Scientist: A tyrosine sits on a loop beside a cluster of hydrophobic residues in our target, the Inhibitor I9 domain of Arabidopsis thaliana subtilisin-like protease SBT2.2.

The target is: VYIVTLRQASSLHLFQQEAEEVKRVRDQSKHGDTSKFTRPKLQPRNISRSRYWRSRRSAIAQAHDSLLRNALKGEKYIKLYSFHYLINGFAVFVSSQQAETLSRRREVANIVLDFSVRTA

The starting 92-residue minibinder is: SKKLTLEEAEKAMEKAFKLIEKMAKNDTPEKREEFIDFMADVIKGLRDSDLENKDEIIENMEKFLRYEFILVVQLDDDEINEIFDKIYEKAN

Predicted structure:
């Protein structure tokens, strides 16, 4: 099993931008400028948090599936998991030759063999 | 102790977000302690893991959760700092 990390950033930096806006609004309020202080309806989305995160995961997973399909062109592989919080990448069961093919893609920043063995 | 995989760390983020959402609805010391206990176990599991970039993963996990506290619970920096101080104290 290989962990493929992509060059495109995870969701973290977008989320950071939204959080920094909330902090700016609160900091303006601390200076006594209450005319600009609004309620904390500064959530990045107006939908439930679980629906928001499901949508983000789905969009990123579709991009991972497209990369695999284009790079491996009809070859067999098993994508095990798409990561989007901590990294932008995926876990995939492929041959070492297929991992080499993936490593040549411009989108791919790094590929490592997965040493995270699970025992119960 | 249990070593965490990257997949388990990503799933831990989902649970952490659910716990933060519960605090957004009704923020109590008990819910804060539940979050602290859970994240302390996650941090221990990441520190024990074989993940090459585990220190970076822990740092990004903290940043992500701090942003969620800001956006959803709307805690001030002092409150968030106290929560993470307790997490790291318990993870020792």
């Amino acid at each position: 099993v290989y962990i493929v990390t992509l060059r495109q950033a995870s969701s973290l930096h977008l989320f950071q931008q939204e959080a920094e806006e909330v902090k700016r609004v609160r900091d303006q309020s601390k200076h006594g400028d209450t005319s600009k202080f609004t309620r904390p309806k500064l959530q990045p989305r107006n939908i439930s948090r679980s629906r928001y995160w499901r949508s983000r995961r789905s969009a990123i997973a579709q991009a991972h599936d497209s990369l695999l399909r284009n790079a491996l062109k009809g070859e067999k592989y098993i994508k095990l998991y798409s990561f989007h919080y901590l990294i932008n990448g995926f876990a995939v069961f492929v041959s070492s030759q297929q991992a080499e093919t993936l490593s040549r893609r411009r989108e791919v920043a790094n590929i490592v063999l997965d040493f995270s063995v699970r025992t119960a | 102790s249990k070593k965490l995989t990257l997949e388990e760390a990503e799933k831990a983020m989902e649970k952490a977000f659910k716990l933060i959402e519960k605090m957004a609805k009704n923020d109590t010391p008990e819910k804060r302690e539940e979050f602290i206990d859970f994240m302390a176990d996650v941090i221990k599991g990441l520190r024990d893991s074989d993940l090459e970039n585990k220190d970076e993963i822990i740092e990004n996990m903290e940043k992500f959760l701090r942003y969620e506290f800001i956006l959803v619970v709307q805690l001030d920096d002092d409150e968030i700092n106290e929560i993470f101080d307790k997490i790291y104290e318990k993870a020792n």

Colleague: That is target Y85, which meets the binder's first helix. All structures and binding changes here are computed, with none measured in the lab.

Scientist: Binder E68 forms a salt bridge with target R49, and D77 with target K23 and R26; L4 and A9 make little contact. Is the L4E+A9D+E68F+D77P variant less sticky?

Colleague: No, it is predicted to be about equally sticky. In a shifted pose, F68 meets target F15 and S50, while P77 has no steady partner. New packing may offset the lost salt bridges.

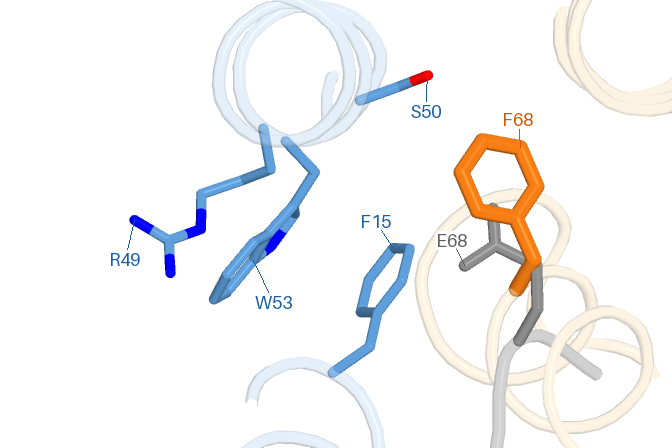
E68F near target F15, R49, S50 and W53, with the old side chain gray, the new orange and target residues blue. Each close-up shows one of several predicted models, with close polar atoms joined by dashes; some don't hold up in repeat predictions, and the text doesn't count them.

Scientist: Binder L6 rests against target F83 and I87, and V72 against target R49. What should L6W+V72D do to binding?

Colleague: Probably nothing, by the prediction. The binder cannot be placed reliably, so contacts offer no explanation.

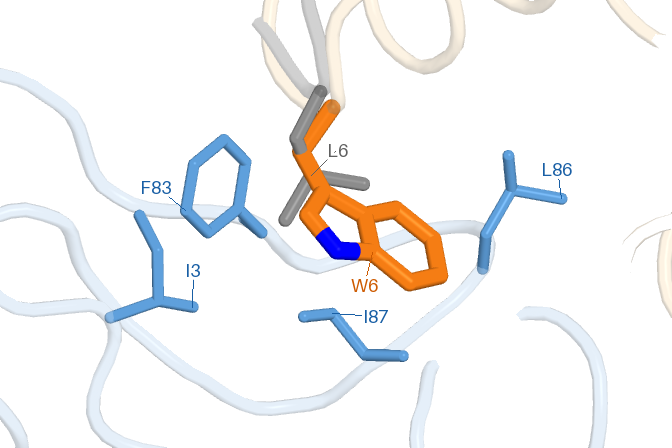
L6W near target I3, F83, L86 and I87.

Scientist: Binder L4, in a loop, and E8, in helix 1, lack steady target contacts. Would L4Y+E8W tighten or loosen the grip?

Colleague: Neither, as modelled. Both new rings also lack steady partners, which may be why their bulk adds nothing.

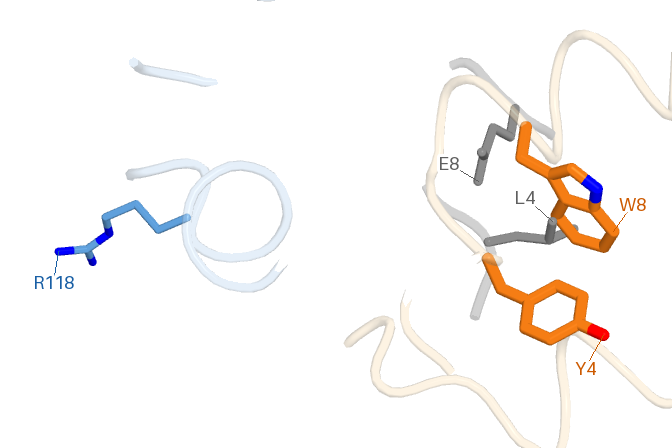
E8W and L4Y, with target R118.

Scientist: In helix 3, binder Y67 touches target Q16 and A19, while L71 lies against target F15, E18, A19 and V22. Is Y67N+L71P likely to hurt the interaction?

Colleague: No, the predicted interaction stays about the same. Proline usually disrupts helices, but the pose is too uncertain to explain this tolerance.

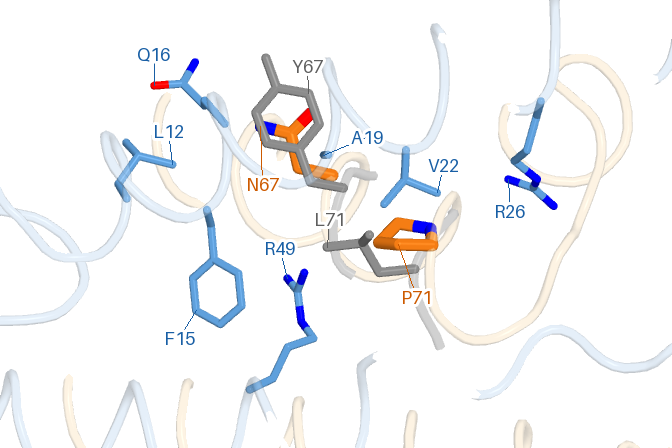
L71P and Y67N near target F15, Q16, A19 and V22.

Scientist: Binder E7 touches target Y81, and E10 hydrogen-bonds to the backbone of target H84, Y85 and L86. Is E7L+E10N+Y67N+L71P worth synthesizing for tighter binding?

Colleague: Probably not; computed binding looks unchanged. L7 and N10 both meet target Y81 and F83, while N67 touches target F15 and P71 target A19. Added packing may balance the lost backbone bonds.

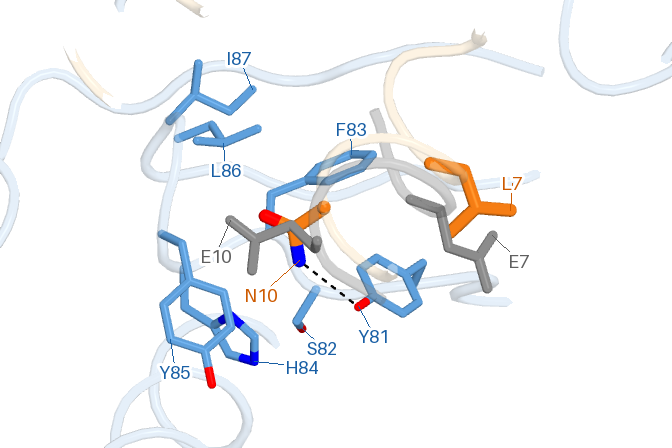
E10N and E7L near target Y81, F83, H84, Y85 and L86.

Scientist: Is L6Y+Y67L likely to strengthen binding? It replaces the leucine on target F83 and I87 and the tyrosine on target Q16 and A19.

Colleague: No, it is predicted to weaken it, so the starting design remains the running best. Without a reliable pose, the cause is unclear.

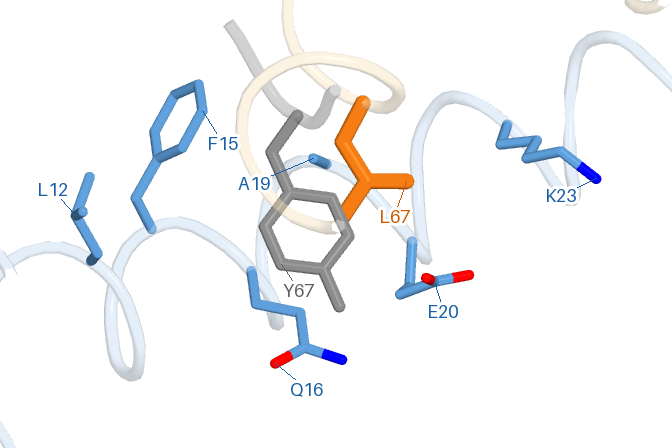
Y67L near target L12, F15, Q16 and A19.

Scientist: With E7L alone, replacing the glutamate against target Y81, does the binder become less sticky?

Colleague: No, it is predicted to become stickier, and is now the running best. L7 reaches both target Y81 and F83, and leucine probably suits those rings better than a charged group does. Binder E21 also gains salt bridges with target R51 and R54. The accompanying mutations may have masked this benefit earlier.

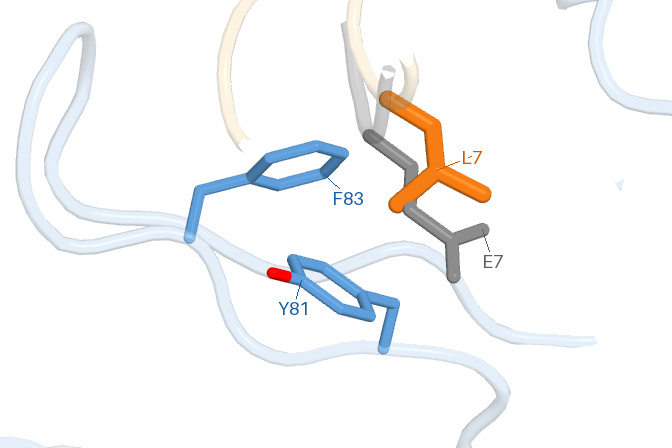
E7L beside target Y81 and F83.

Scientist: Binder E14 now pairs with target R57, E21 with target R51 and R54, and D77 with target K23; V72 touches target I47. What would you expect from E14W+E21I+V72L+D77W?

Colleague: Weaker predicted binding. W14 lies against target W53, R54 and Y85, L72 against target N46 and R49, and W77 against target K23, while I21 only grazes target S50. That packing seemingly fails to repay the lost salt bridges.

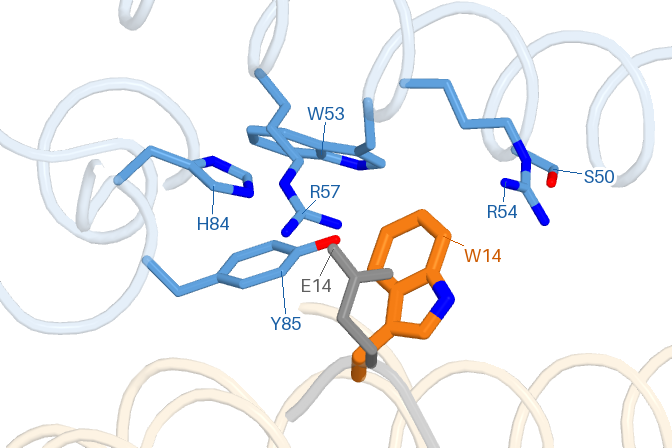
E14W near target W53, R54, R57 and Y85.

Scientist: Binder F17 leans on target R54 and Y85. Would F17E tighten or loosen the grip?

Colleague: Likely neither, the prediction says. E17 forms a salt bridge with target R54 and a hydrogen bond with target Y85, so polar contacts may substitute for the ring's packing.

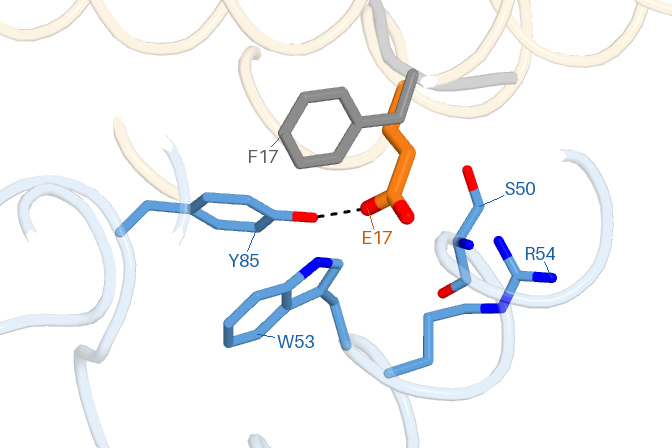
F17E near target S50, W53, R54 and Y85.

Scientist: Binder Y67 now spans target L12, F15, Q16 and A19. E68 hydrogen-bonds to target S50, L75 makes a backbone hydrogen bond with target R26, and E79 pairs with target R39. Is Y67Q+E68D+L75Q+E79Q likely to hurt?

Colleague: Yes, it hurts the modelled interaction. The pose shifts and D68 pairs with target R49, but Q67 keeps only target Q16, and Q75 and Q79 lose steady contact. Reduced coverage may be responsible, though no single mutation can be blamed.

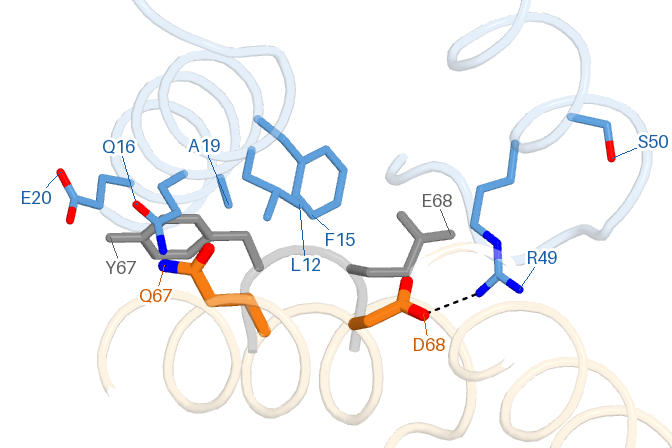
Y67Q and E68D near target F15, Q16, R49 and S50.

Scientist: Alongside binder Y67 and L75, I70 covers target A19, V22 and K23, and L71 still lies on the helix around target F15. Is Y67S+I70W+L71N+L75E worth making for tighter binding?

Colleague: Probably not; the prediction leans toward worse binding, with some doubt. The binder shifts, putting S67 on target F15, W70 on target R39 and E75 on target R45, while N71 makes only glancing contacts. Small polar side chains may cover that helix poorly.

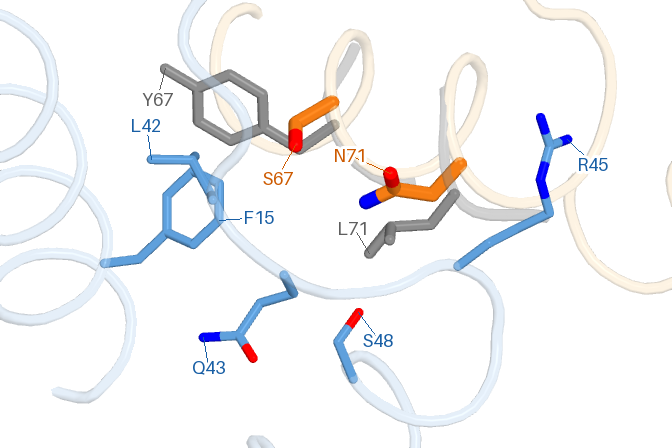
L71N and Y67S near target F15, Q43, R45 and S48, with the old binder laid onto the new pose.

Scientist: Binder E10 still bonds to the target backbone around Y85, and E21 pairs with target R51 and R54. Is E10Y+E21M likely to strengthen binding?

Colleague: Yes, as predicted, and both join E7L in the running best. In a shifted pose, Y10 nestles against target I3, F83, L86 and I87, and binder L6 and L7 gain backbone hydrogen bonds with target D114. M21 has no steady contact. A ring plausibly suits that hydrophobic cluster, but neither mutation is tried alone.

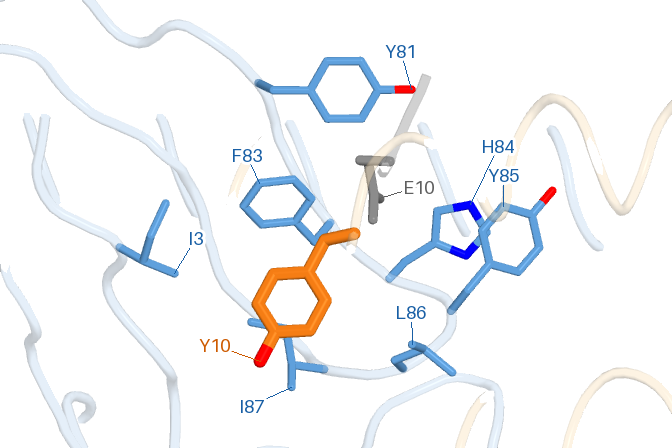
E10Y near target I3, F83, L86 and I87.

Scientist: Binder Y67 still spans target L12, F15, Q16 and A19, while loop residue Q74 just brushes target R26 and P40. Does Y67D+Q74E make the binder less sticky?

Colleague: Yes, less sticky in the prediction. E74 gains salt bridges with target R39 and R45, but D67 no longer reaches target L12, and binder K63, F64 and L75 each lose contact with a partner. Those losses may outweigh the new charge pairs.

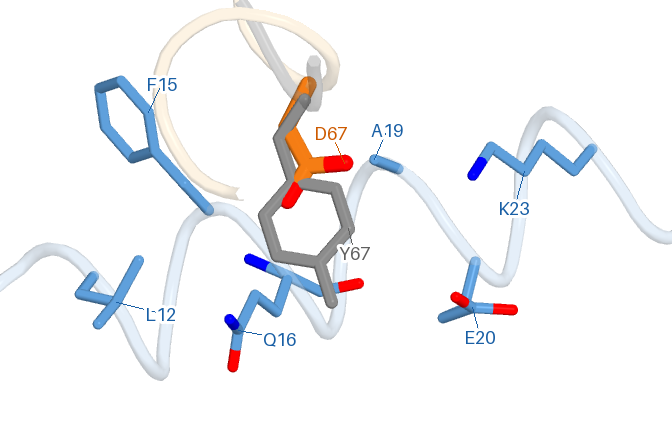
Y67D near target L12, F15, Q16, A19 and K23.

Scientist: Binder E14 pairs with target R57, and F17 touches target Y85. What would you expect from changing them along with that last pair, as E14P+F17M+Y67D+Q74E?

Colleague: Far stronger predicted binding, and all four enter the running best. P14 sits against target Y81 and Y85, and M17 against target W53 and Y85. D67 touches target A19, and E74 makes a backbone hydrogen bond with target R39. Since Y67D+Q74E alone fares worse, adding E14P+F17M makes the difference, though their shares are unknown. Compact proline and flexible methionine may fit the target's aromatic rings well.

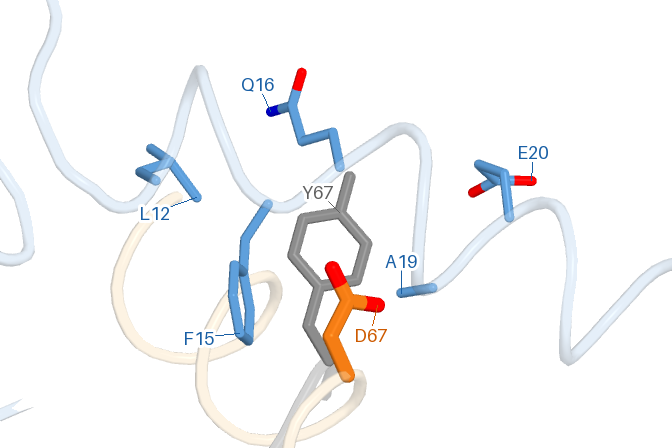
Y67D near target L12, F15, Q16, A19 and E20.

Scientist: Binder L71 covers target F15, E18, A19 and V22, and E74 has that bond with target R39. Would L71S+E74Y tighten or loosen the grip?

Colleague: Loosen it greatly, as computed, and no dependable pose emerges. Losing leucine's packing is a possible cause, but the mutations are not separated, and L71P is tolerated in variants of the starting design.

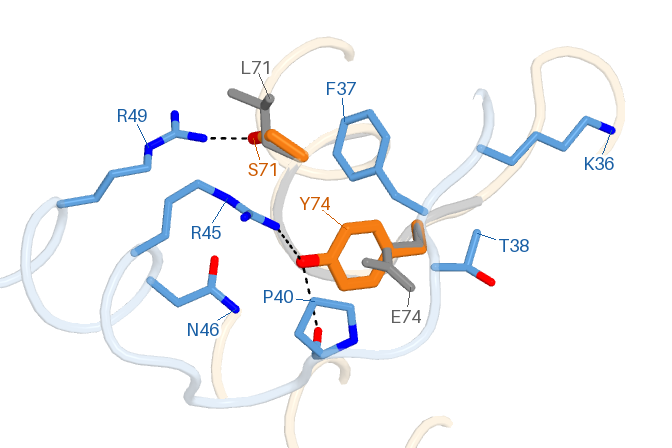
E74Y and L71S near target P40, R45, N46 and R49, with the old binder laid onto the new pose.

Scientist: Binder F64 sits among target S11, L12, W53 and Y85, and V72 touches target R49. Is F64Q+V72F likely to hurt the interaction?

Colleague: Yes, the predicted damage is large. Q64 meets target L12, F15 and Y85 but misses S11 and W53. F72 stays on target R49, which loses its salbridge partner, binder E68. A polar amide may suit this hydrophobic patch poorly, or the larger F72 may disturb its neighbors.

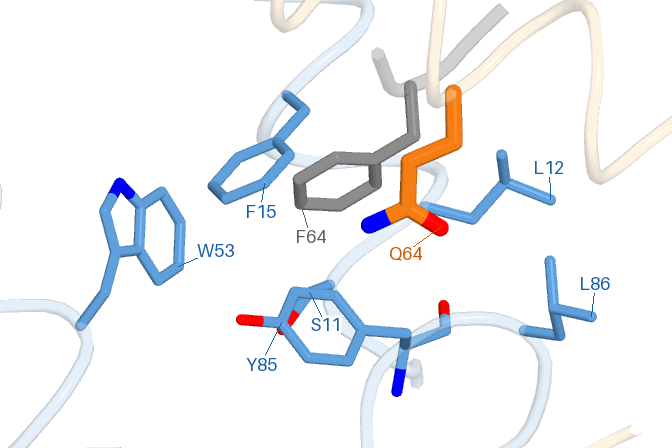
F64Q near target S11, L12, F15, W53 and Y85.

Scientist: Which design is best overall?

Colleague: The one carrying E7L+E10Y+E14P+F17M+E21M+Y67D+Q74E. It has a confidently modelled interface and is predicted to bind far better than the start.

Its sequence is: SKKLTLLEAYKAMPKAMKLIMKMAKNDTPEKREEFIDFMADVIKGLRDSDLENKDEIIENMEKFLRDEFILVVELDDDEINEIFDKIYEKAN

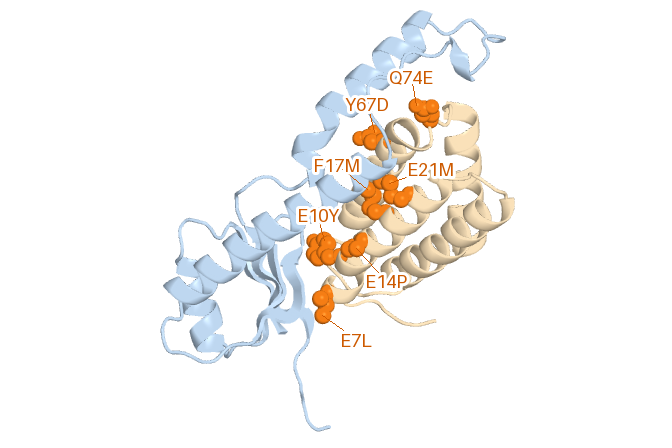
The final complex, with the target pale blue, the binder pale orange and side chains that differ from the start as orange spheres.

Scientist: What does this target want from a binder?

Colleague: The predictions favor a largely nonpolar face on helix 1: leucine at 7 against target F83, an aromatic ring at 10 among target I3, F83, L86 and I87, and proline at 14 with methionine at 17 around target Y85. Only E7L shows its benefit in isolation.

On helix 3, they favor keeping aromatic F64 against target L12, W53 and Y85, aliphatic L71 against target F15, A19 and V22, and acidic E68 beside target R49. They argue against polar replacements at binder 64 and 71 in the final design, although that evidence comes from paired mutations. They also discourage swapping several salt bridges for hydrophobic bulk at once, or taking Y67D+Q74E without the changes at binder 14 and 17.